# Reading a nanobody interface with a BLUF domain protein

The starting design is a 121-residue nanobody that sits across strands, a helix and nearby loops of a BLUF domain-containing protein from Hyphomonas. All structures and binding effects described here are computed predictions, not measurements.

Target sequence: MFRLIYVSTAKFGLAETDLSNILEEATTANAQRGITGALLFNGLNFLQLLEGEQRDVRETYQRIVRDPRHTSVVTILQEDADERVFPDWSMQLKARPSTANPDFGDGTDFSDVTGRGMPEHLSRIFGNFDTLKG

Starting nanobody: EVQLLESGGGEVQPGGSLRLSCAASGFTDEVILMSWYRQAPGKQREWVSTIFDDGDAHYAESVKGRFTISRDNAKNTLYLQMSSLRAEDTAVYYCAAITINRRDGNFLLYWGQGTLVTVKP

Modelled complex:
């Protein structure tokens, strides 16, 4: 099983309907490809974890890189893994309450994501990017 | 002015070793990670390795066990020690850095100019 993490910058003027559409599109597409993960939005930047079969994850990532709703998309981690971190999420979007999605989790440290008992290196990655809004 | 300057590329035989360097200067924002990428002729740029400011390092599967990323904070220099080089490692290698702008929370991505590594048949 393969895991990829990337960061990106949200397009200027991103609306709350863009976030809802991103989540709906990702959930549908990821379920069809056996991909699980989480998408975090801190008001300005996206951080996403994708996990599944390597070919499917790489193909999904190529589509994400071309998505006009963000820019400056870069891989920061790829790894083989024995088990999924988010086996029950085709995709979850977590955004800080001060964004267009005020009902989503705690935006200060993404505790809904980091509290799932993930490997320590992944917990540090998510924690580091949450504090970027600091 | 921000600069990333790669060096250490060259020609090498299969199984050989090279050490790439990336001298970083002019940063006023916090650098949260540095990475190496590579681009072979006619191919898309691919991720090679990332090191975070705490020293946590990660590698693409194709280079694990052969490449080592490191950072000298005193010299503000990123390194990539490459060993057991193969023909498929031939590429222009790029240094990159991600900073945070504390005023708006955006990250900024900076690229070097690249250094050519050629592994001869």
């Amino acid at each position: 099983m393969f895991r990829l993490i990337y960061v990106s910058t949200a397009k200027f003027g991103l609306a709350e309907t863009d976030l809802s559409n991103i989540l709906e599109e990702a959930t549908t597409a990821n379920a069809q490809r056996g991909i699980t993960g989480a998408l975090l939005f801190n008001g300005l930047n996206f951080l996403q974890l994708l996990e599944g079969e390597q070919r499917d994850v790489r193909e999904t990532y190529q589509r994400i890189v071309r998505d006009p709703r963000h820019t400056s998309v870069v891989t920061i981690l790829q790894e083989d893994a024995d088990e999924r971190v988010f086996p029950d999420w085709s995709m979850q979007l977590k955004a800080r309450p001060s964004t267009a999605n005020p009902d989503f989790g705690d935006g200060t440290d993404f505790s809904d994501v980091t509290g799932r008992g993930m490997p320590e290196h992944l917990s540090r990655i998510f924690g580091n990017f949450d504090t970027l809004k600091g | 002015e921000v600069q990333l300057l790669e060096s250490g590329g060259g020609e090498v035989q299969p199984g050989g070793s090279l050490r790439l360097s990336c001298a970083a200067s002019g940063f006023t924002d916090e650098v949260i990670l540095m990475s190496w990428y590579r681009q072979a002729p006619g191919k898309q740029r691919e991720w090679v390795s990332t090191i975070f400011d705490d020293g946590d390092a990660h590698y693409a599967e194709s280079v694990k066990g052969r490449f080592t990323i490191s950072r000298d904070n005193a010299k503000n220099t990123l390194y990539l020690q490459m060993s057991s080089l193969r023909a498929e490692d031939t590429a222009v290698y790029y240094c990159a850095a991600i900073t945070i702008n504390r005023r708006d929370g955006n990250f900024l991505l900076y690229w070097g100019q690249g250094t050519l590594v050629t592994v001869k048949p």

Residues are numbered sequentially along each chain, without an antibody numbering scheme.

The nanobody's framework lies along a target strand: its Y37 hydrogen-bonds to the backbone of target T75, and its W47 rests on target T75, L77 and Q78. In CDR2, T50 hydrogen-bonds to the backbone of target I76, F52 meets target I125, H58 lies against target L77 and H121, and D54 forms a salt bridge with target R124. CDR1 places L33 on target I76. From CDR3, I100, N106, F107 and L109 reach target L132, L44, V7 and V74, respectively.

## CDR3 and CDR2

What is the net effect on binding of making G105Q in the starting design? Essentially none is predicted. The CDR3 glycine only grazes target L44, N45, L132 and K133, whereas glutamine settles against target L132. There appears to be room for a side chain here, but filling it brings no clear benefit, and the mutation is not kept.

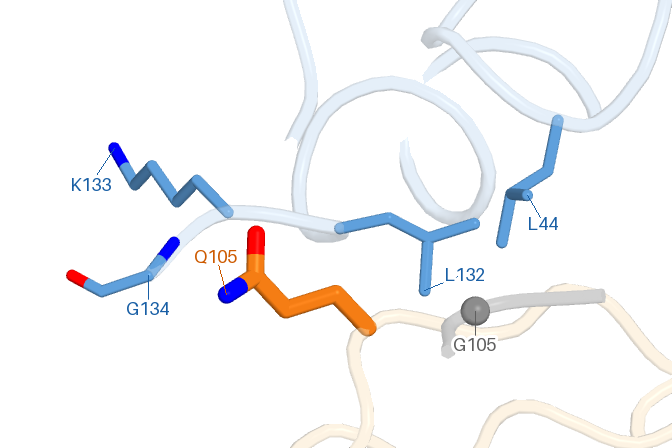
G105Q is shown near target L44, L132 and K133, with the old residue in gray, the new one in orange and the target's residues in blue. Only one of the repeated predictions is pictured each time, with dashes for its possible hydrogen bonds; the description keeps to bonds found in a majority of the models.

Assume I100E and G105Y are introduced together. Is binding predicted to drop? Yes, steeply. Binder I100 originally rests on target L132, but the double mutant cannot be placed reliably on the target. A charge beside that leucine could be costly, as could a bulky ring replacing glycine. This trial cannot separate the two effects.

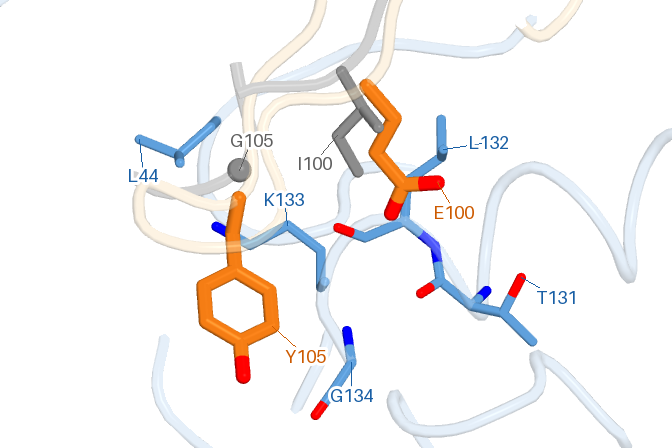
I100E and G105Y are laid onto the earlier design's pose, near target L44, T131, L132 and K133.

Does T50Q with I100L improve complementarity at the interface? No, predicted binding becomes far worse. Before the change, binder T50 hydrogen-bonds to the target I76 backbone and binder I100 contacts target L132; afterward, no dependable binding arrangement emerges. Glutamine may be too long to reproduce threonine's bond, though leucine's different branching could also contribute.

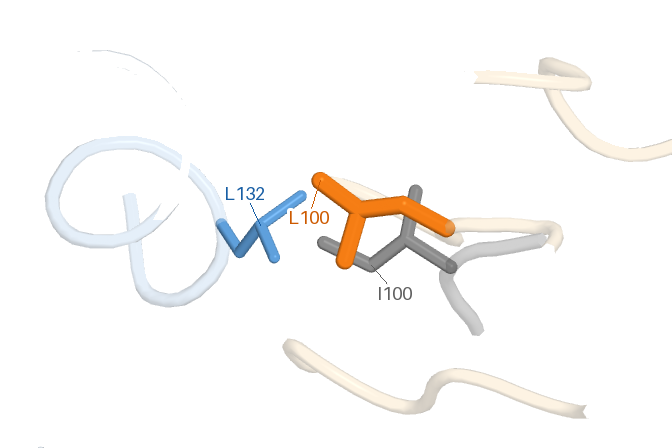
I100L is laid onto the earlier design's pose beside target L132.

Is the D54A variant a stronger binder? No, it is expected to bind about as well. The salt bridge to target R124 gives way to simple packing against the same arginine. Elsewhere, binder R102 gains a hydrogen bond to target N128, and binder I100 leaves target L132. The charge pair seems dispensable, perhaps because water competes well for both partners. The starting design stays in place.

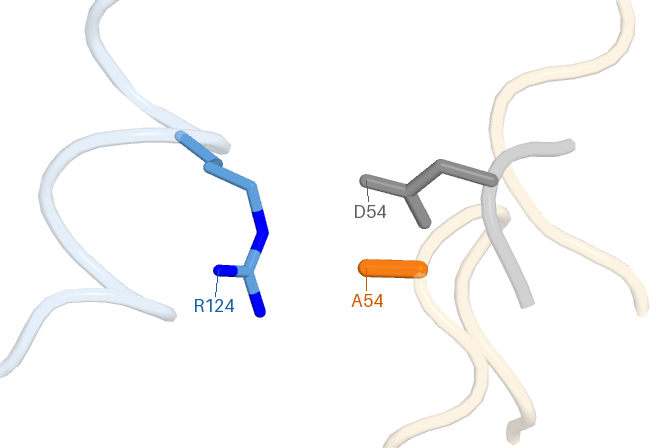
D54A is shown beside target R124.

Is H58E worth synthesizing if the goal is tighter binding? No, it is predicted to bind far worse. The histidine lies against target L77 and H121, and with glutamate the nanobody finds no convincing position. A flat ring probably suits this partly nonpolar surface better than a carboxylate, which might also be repelled by nearby target E79.

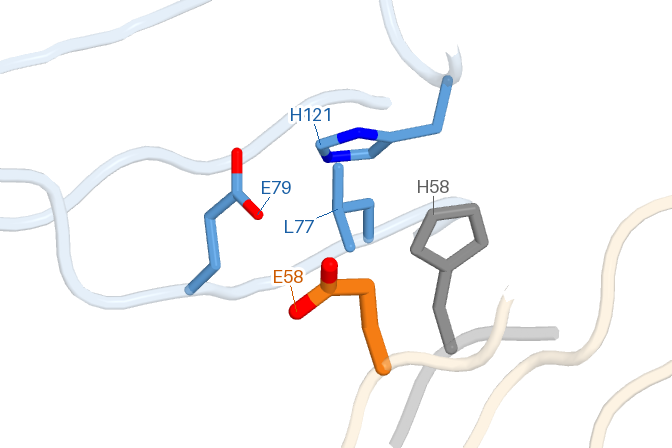
H58E is shown with target L77, E79 and H121.

Suppose you need a binder at least as good as the best design so far. Does F52Y with G105R clear that bar? No, the prediction falls far short. Binder F52 normally contacts target I125, while binder G105 skims the target's loops. The variant's placement is too uncertain to read contacts from, so the added hydroxyl, the large charged side chain or both could be responsible.

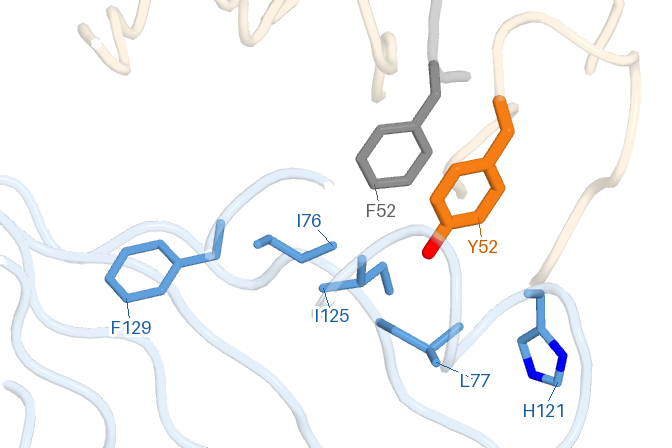
F52Y is shown among target I76, L77, H121, I125 and F129.

What does R102Q do to binding overall? It has no clear computed effect. The arginine only brushes target T131 and L132, and glutamine is similarly loose beside target N128 and T131. CDR3 gains hydrogen bonds to target N42 and N45, while binder L33 and I100 lose their packing. These shifts may cancel, and the starting design remains the best design so far.

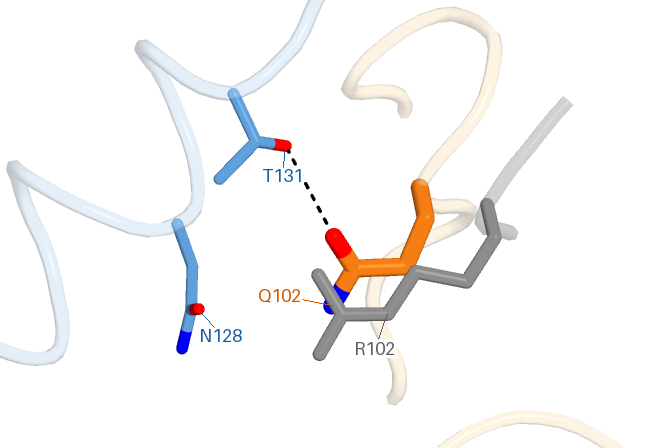
R102Q is shown near target N128 and T131, with the old binder laid onto the new pose.

## CDR1 and its surroundings

If L33D and H58A are made together, is binding predicted to fall? Yes, it is. Binder position 33 loses its hold on target I76, and the alanine at 58 only grazes target E120 instead of covering target L77 and H121. The nanobody shifts, breaking the bond from its Y37 to target T75 and bringing its D56 near the like-charged target E120. Losing either packing side chain could start that slide.

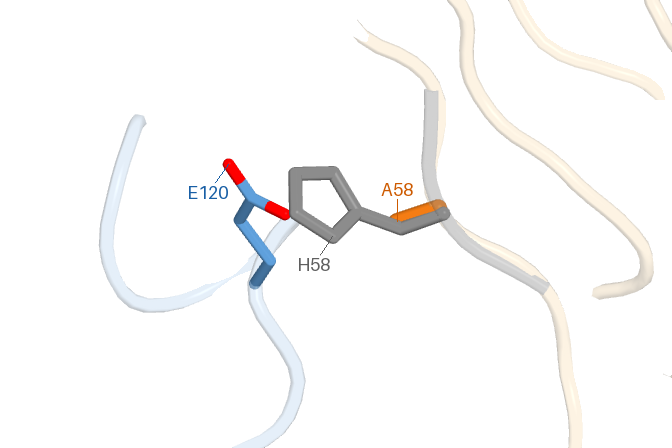
H58A is shown near target E120, with the old binder laid onto the new pose.

Does L33V give a better fit to the target? No, modelled binding worsens. Leucine reaches target I76, but the shorter valine makes no lasting contact, and new CDR3 hydrogen bonds to target N128 and N45 do not compensate. Since aspartate also loses this contact, the position seems to need a nonpolar side chain with enough reach.

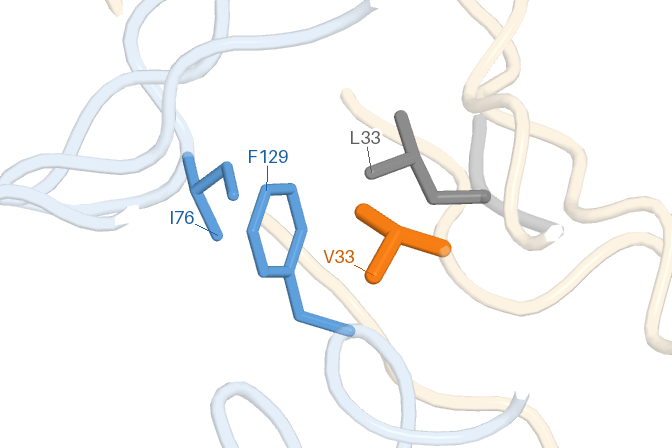
L33V is shown with target I76 and F129.

Does I32Q make a stronger binder? No, it is predicted to make a weaker one. The isoleucine has no consistent target partner, and glutamine only just reaches target N128. These contacts do not explain the loss, although a nonpolar residue may help CDR1 hold its shape. None of these CDR1 variants is carried forward.

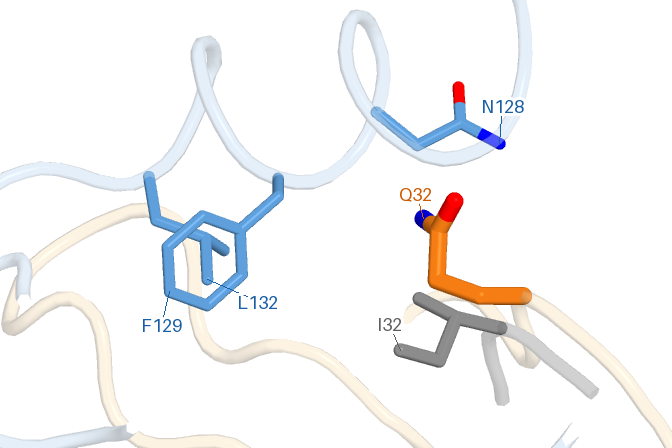
I32Q is shown near target N128, F129 and L132.

## The CDR3 tip and the target's loops

Would N106V be worth making for tighter binding? Probably not, as predicted binding looks unchanged. Asparagine and valine both lean on target L44, suggesting that this contact tolerates polar and nonpolar side chains. Hydrogen bonds appear from binder R102 to target N128 and from the CDR3 backbone to target N42 and N45, without a clear benefit. The asparagine stays.

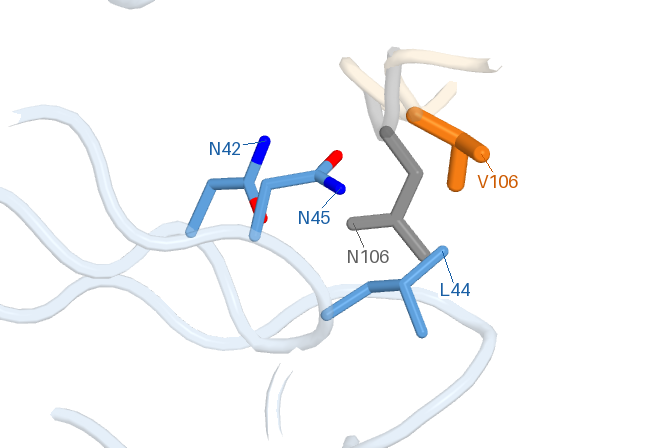
N106V is shown with target N42, L44 and N45, with the old binder laid onto the new pose.

Does D104L at least match the best design so far? Yes, and it is predicted to surpass it. Neither side chain makes much contact: aspartate skims target L44 and K133, and leucine skims target L44 and L132. Nearby, binder R102 engages target N128 and T131, the binder G105 backbone bonds to target N42, and binder I100 leaves target L132.

The same hydrogen bonds brought no gain with N106V, so they are an incomplete explanation. Removing a charge near the target's leucines may help the loop settle. D104L is carried forward.

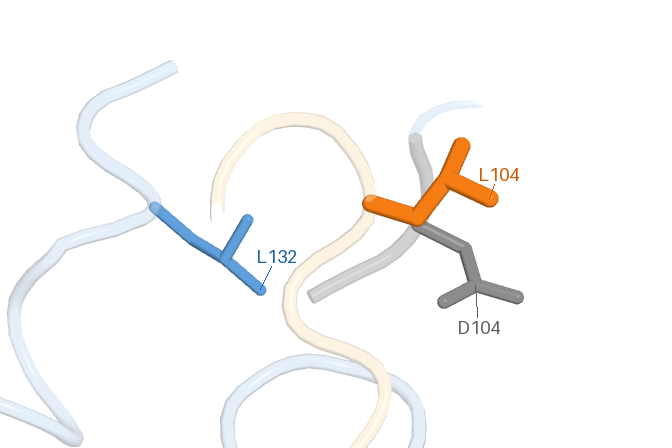
D104L is shown near target L132, with the old binder laid onto the new pose.

What is the net effect of adding R102Y to the D104L design? The prediction is a loss in binding. In this design, arginine hydrogen-bonds to target N128 and lies against target T131, whereas tyrosine keeps only a glancing touch on T131. A rigid ring may follow this polar surface less easily than flexible arginine or glutamine, though glutamine was tried only in the starting design. The arginine is retained.

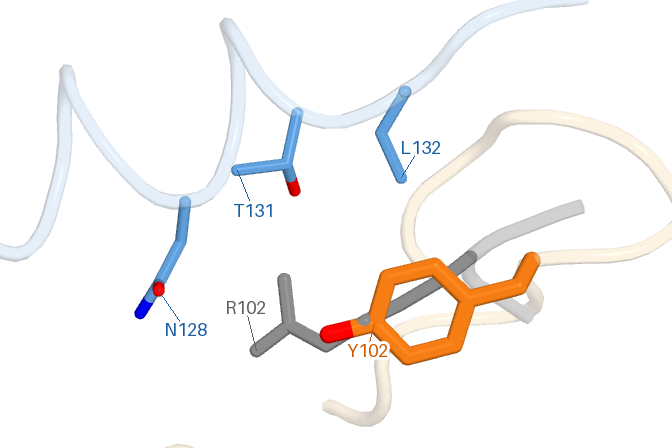
R102Y is shown beside target N128, T131 and L132.

## Against the target helix

Assume I32L is added to the D104L design. Is binding expected to drop? No, it is expected to rise. Isoleucine hardly reaches target N128, while leucine rests against target R124. Binder F52, I98 and F107 also gain packing on target H121, I76 and L132, respectively, although binder R102 loses its packing on target T131.

Leucine keeps the nonpolar character that glutamine lacks, and branching farther from the backbone may fit the helix better. I32L joins D104L in the best design so far.

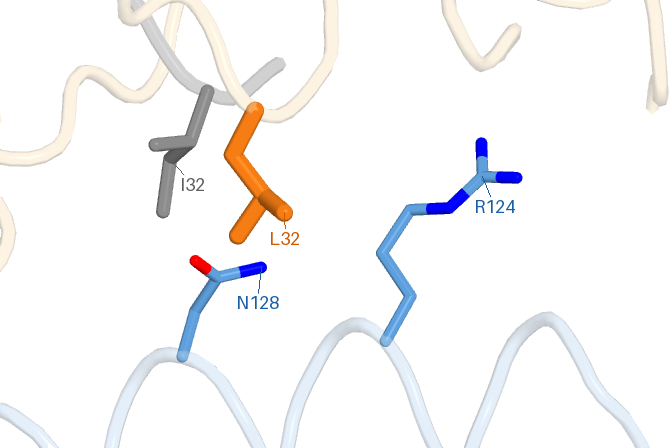
I32L is shown with target R124 and N128.

Does F52Y by itself improve this design's complementarity? No, computed binding deteriorates sharply. Phenylalanine nestles among target L77, H121 and I125, but the tyrosine variant has no trustworthy placement. The only addition is a hydroxyl, which probably lacks space or a hydrogen-bond partner. This suggests that F52Y could account for the earlier loss alongside G105R, without showing that G105R is harmless. The phenylalanine stays.

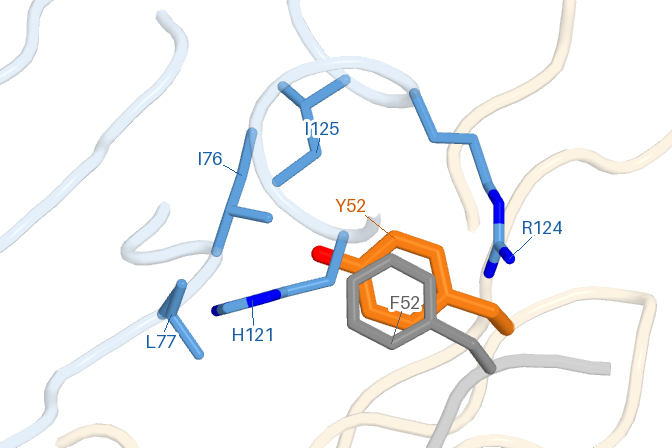
F52Y is shown among target I76, L77, H121, R124 and I125.

## The CDR3 base and the target's strands

Does adding I98L and L109F give a stronger binder? Yes, the pair is predicted to strengthen binding. Leucine at binder position 98 keeps the contact with target I76. At binder position 109, leucine meets only target V74, while phenylalanine spans target V7 and V74. Binder F52, I100 and W111 also gain packing on target R124, L132 and V74, respectively.

A broad ring plausibly covers the two valines better, but neither mutation is tested alone, so the credit belongs to the pair. Both are kept.

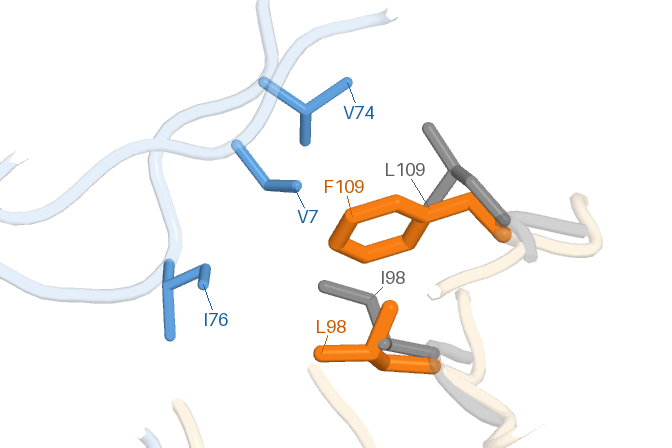
I98L and L109F are shown against target V7, V74 and I76.

Is a variant of that design with L98F and F109R worth synthesizing for tighter binding? No, it is expected to bind worse. Binder position 98 trades target I76 for target V74. The arginine lies along target V7, S8 and V74, and hydrogen-bonds to target T9 and the backbones of target V7 and S72.

Those bonds may not repay the cost of drawing a charge out of water onto a nonpolar patch. The larger ring at 98 may also disturb the fit. Neither mutation is kept.

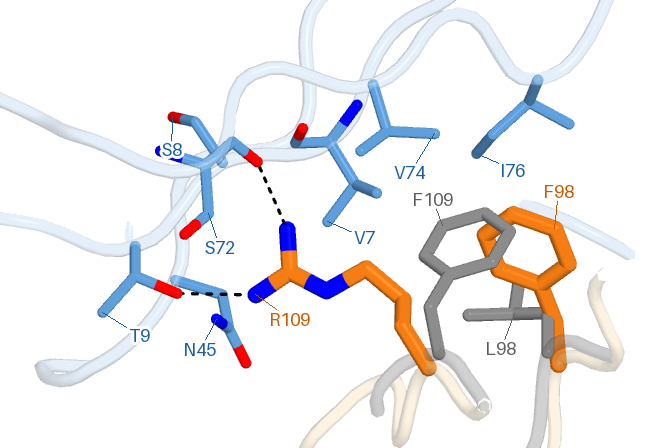
L98F and F109R are shown with target V7, S8, T9, S72, V74 and I76.

## What this target wants from a binder

The best design overall carries I32L, I98L, D104L and L109F. It is predicted to bind far better than the starting design, and its interface is modelled with confidence.

Final nanobody: EVQLLESGGGEVQPGGSLRLSCAASGFTDEVLLMSWYRQAPGKQREWVSTIFDDGDAHYAESVKGRFTISRDNAKNTLYLQMSSLRAEDTAVYYCAALTINRRLGNFLFYWGQGTLVTVKP

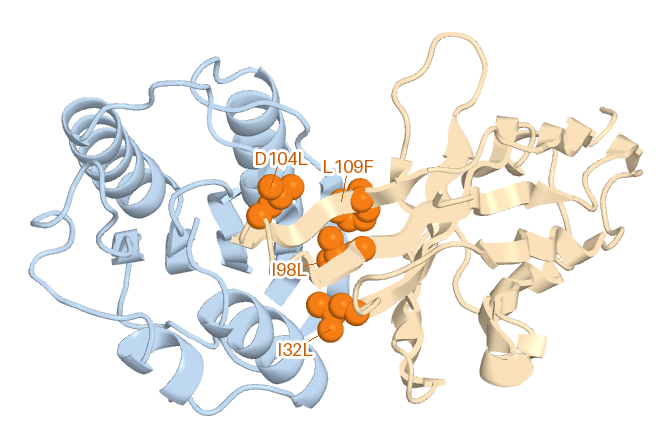
The whole final complex shows the target in pale blue and the binder in pale orange, with side chains that differ from the start as orange spheres.

The predictions favor close nonpolar packing, supported by hydrogen bonds to the target's backbone. Binder Y37, W47 and T50 supply those bonds at target T75 and I76. Beside them, the favored pairing is leucine at binder position 98 on target I76 and phenylalanine at 109 across target V7 and V74. Binder F107, never varied here, bridges the target's strands and helix.

Around that helix, the predictions favor phenylalanine at binder position 52, histidine at 58, and leucines at 32 and 33. At the CDR3 tip they prefer leucine to aspartate at 104, and arginine to tyrosine at 102. Binder positions 54, 105 and 106 each tolerate the one substitution tried alone.

The predictions argue against a hydroxyl on the binder's ring at 52, a negative charge at 58, a shorter side chain at 33 and glutamine at 32. They also disfavor the pairs I100E with G105Y, T50Q with I100L, and L98F with F109R. Across these variants, well-fitting nonpolar side chains are a better guide to predicted binding than added hydrogen bonds.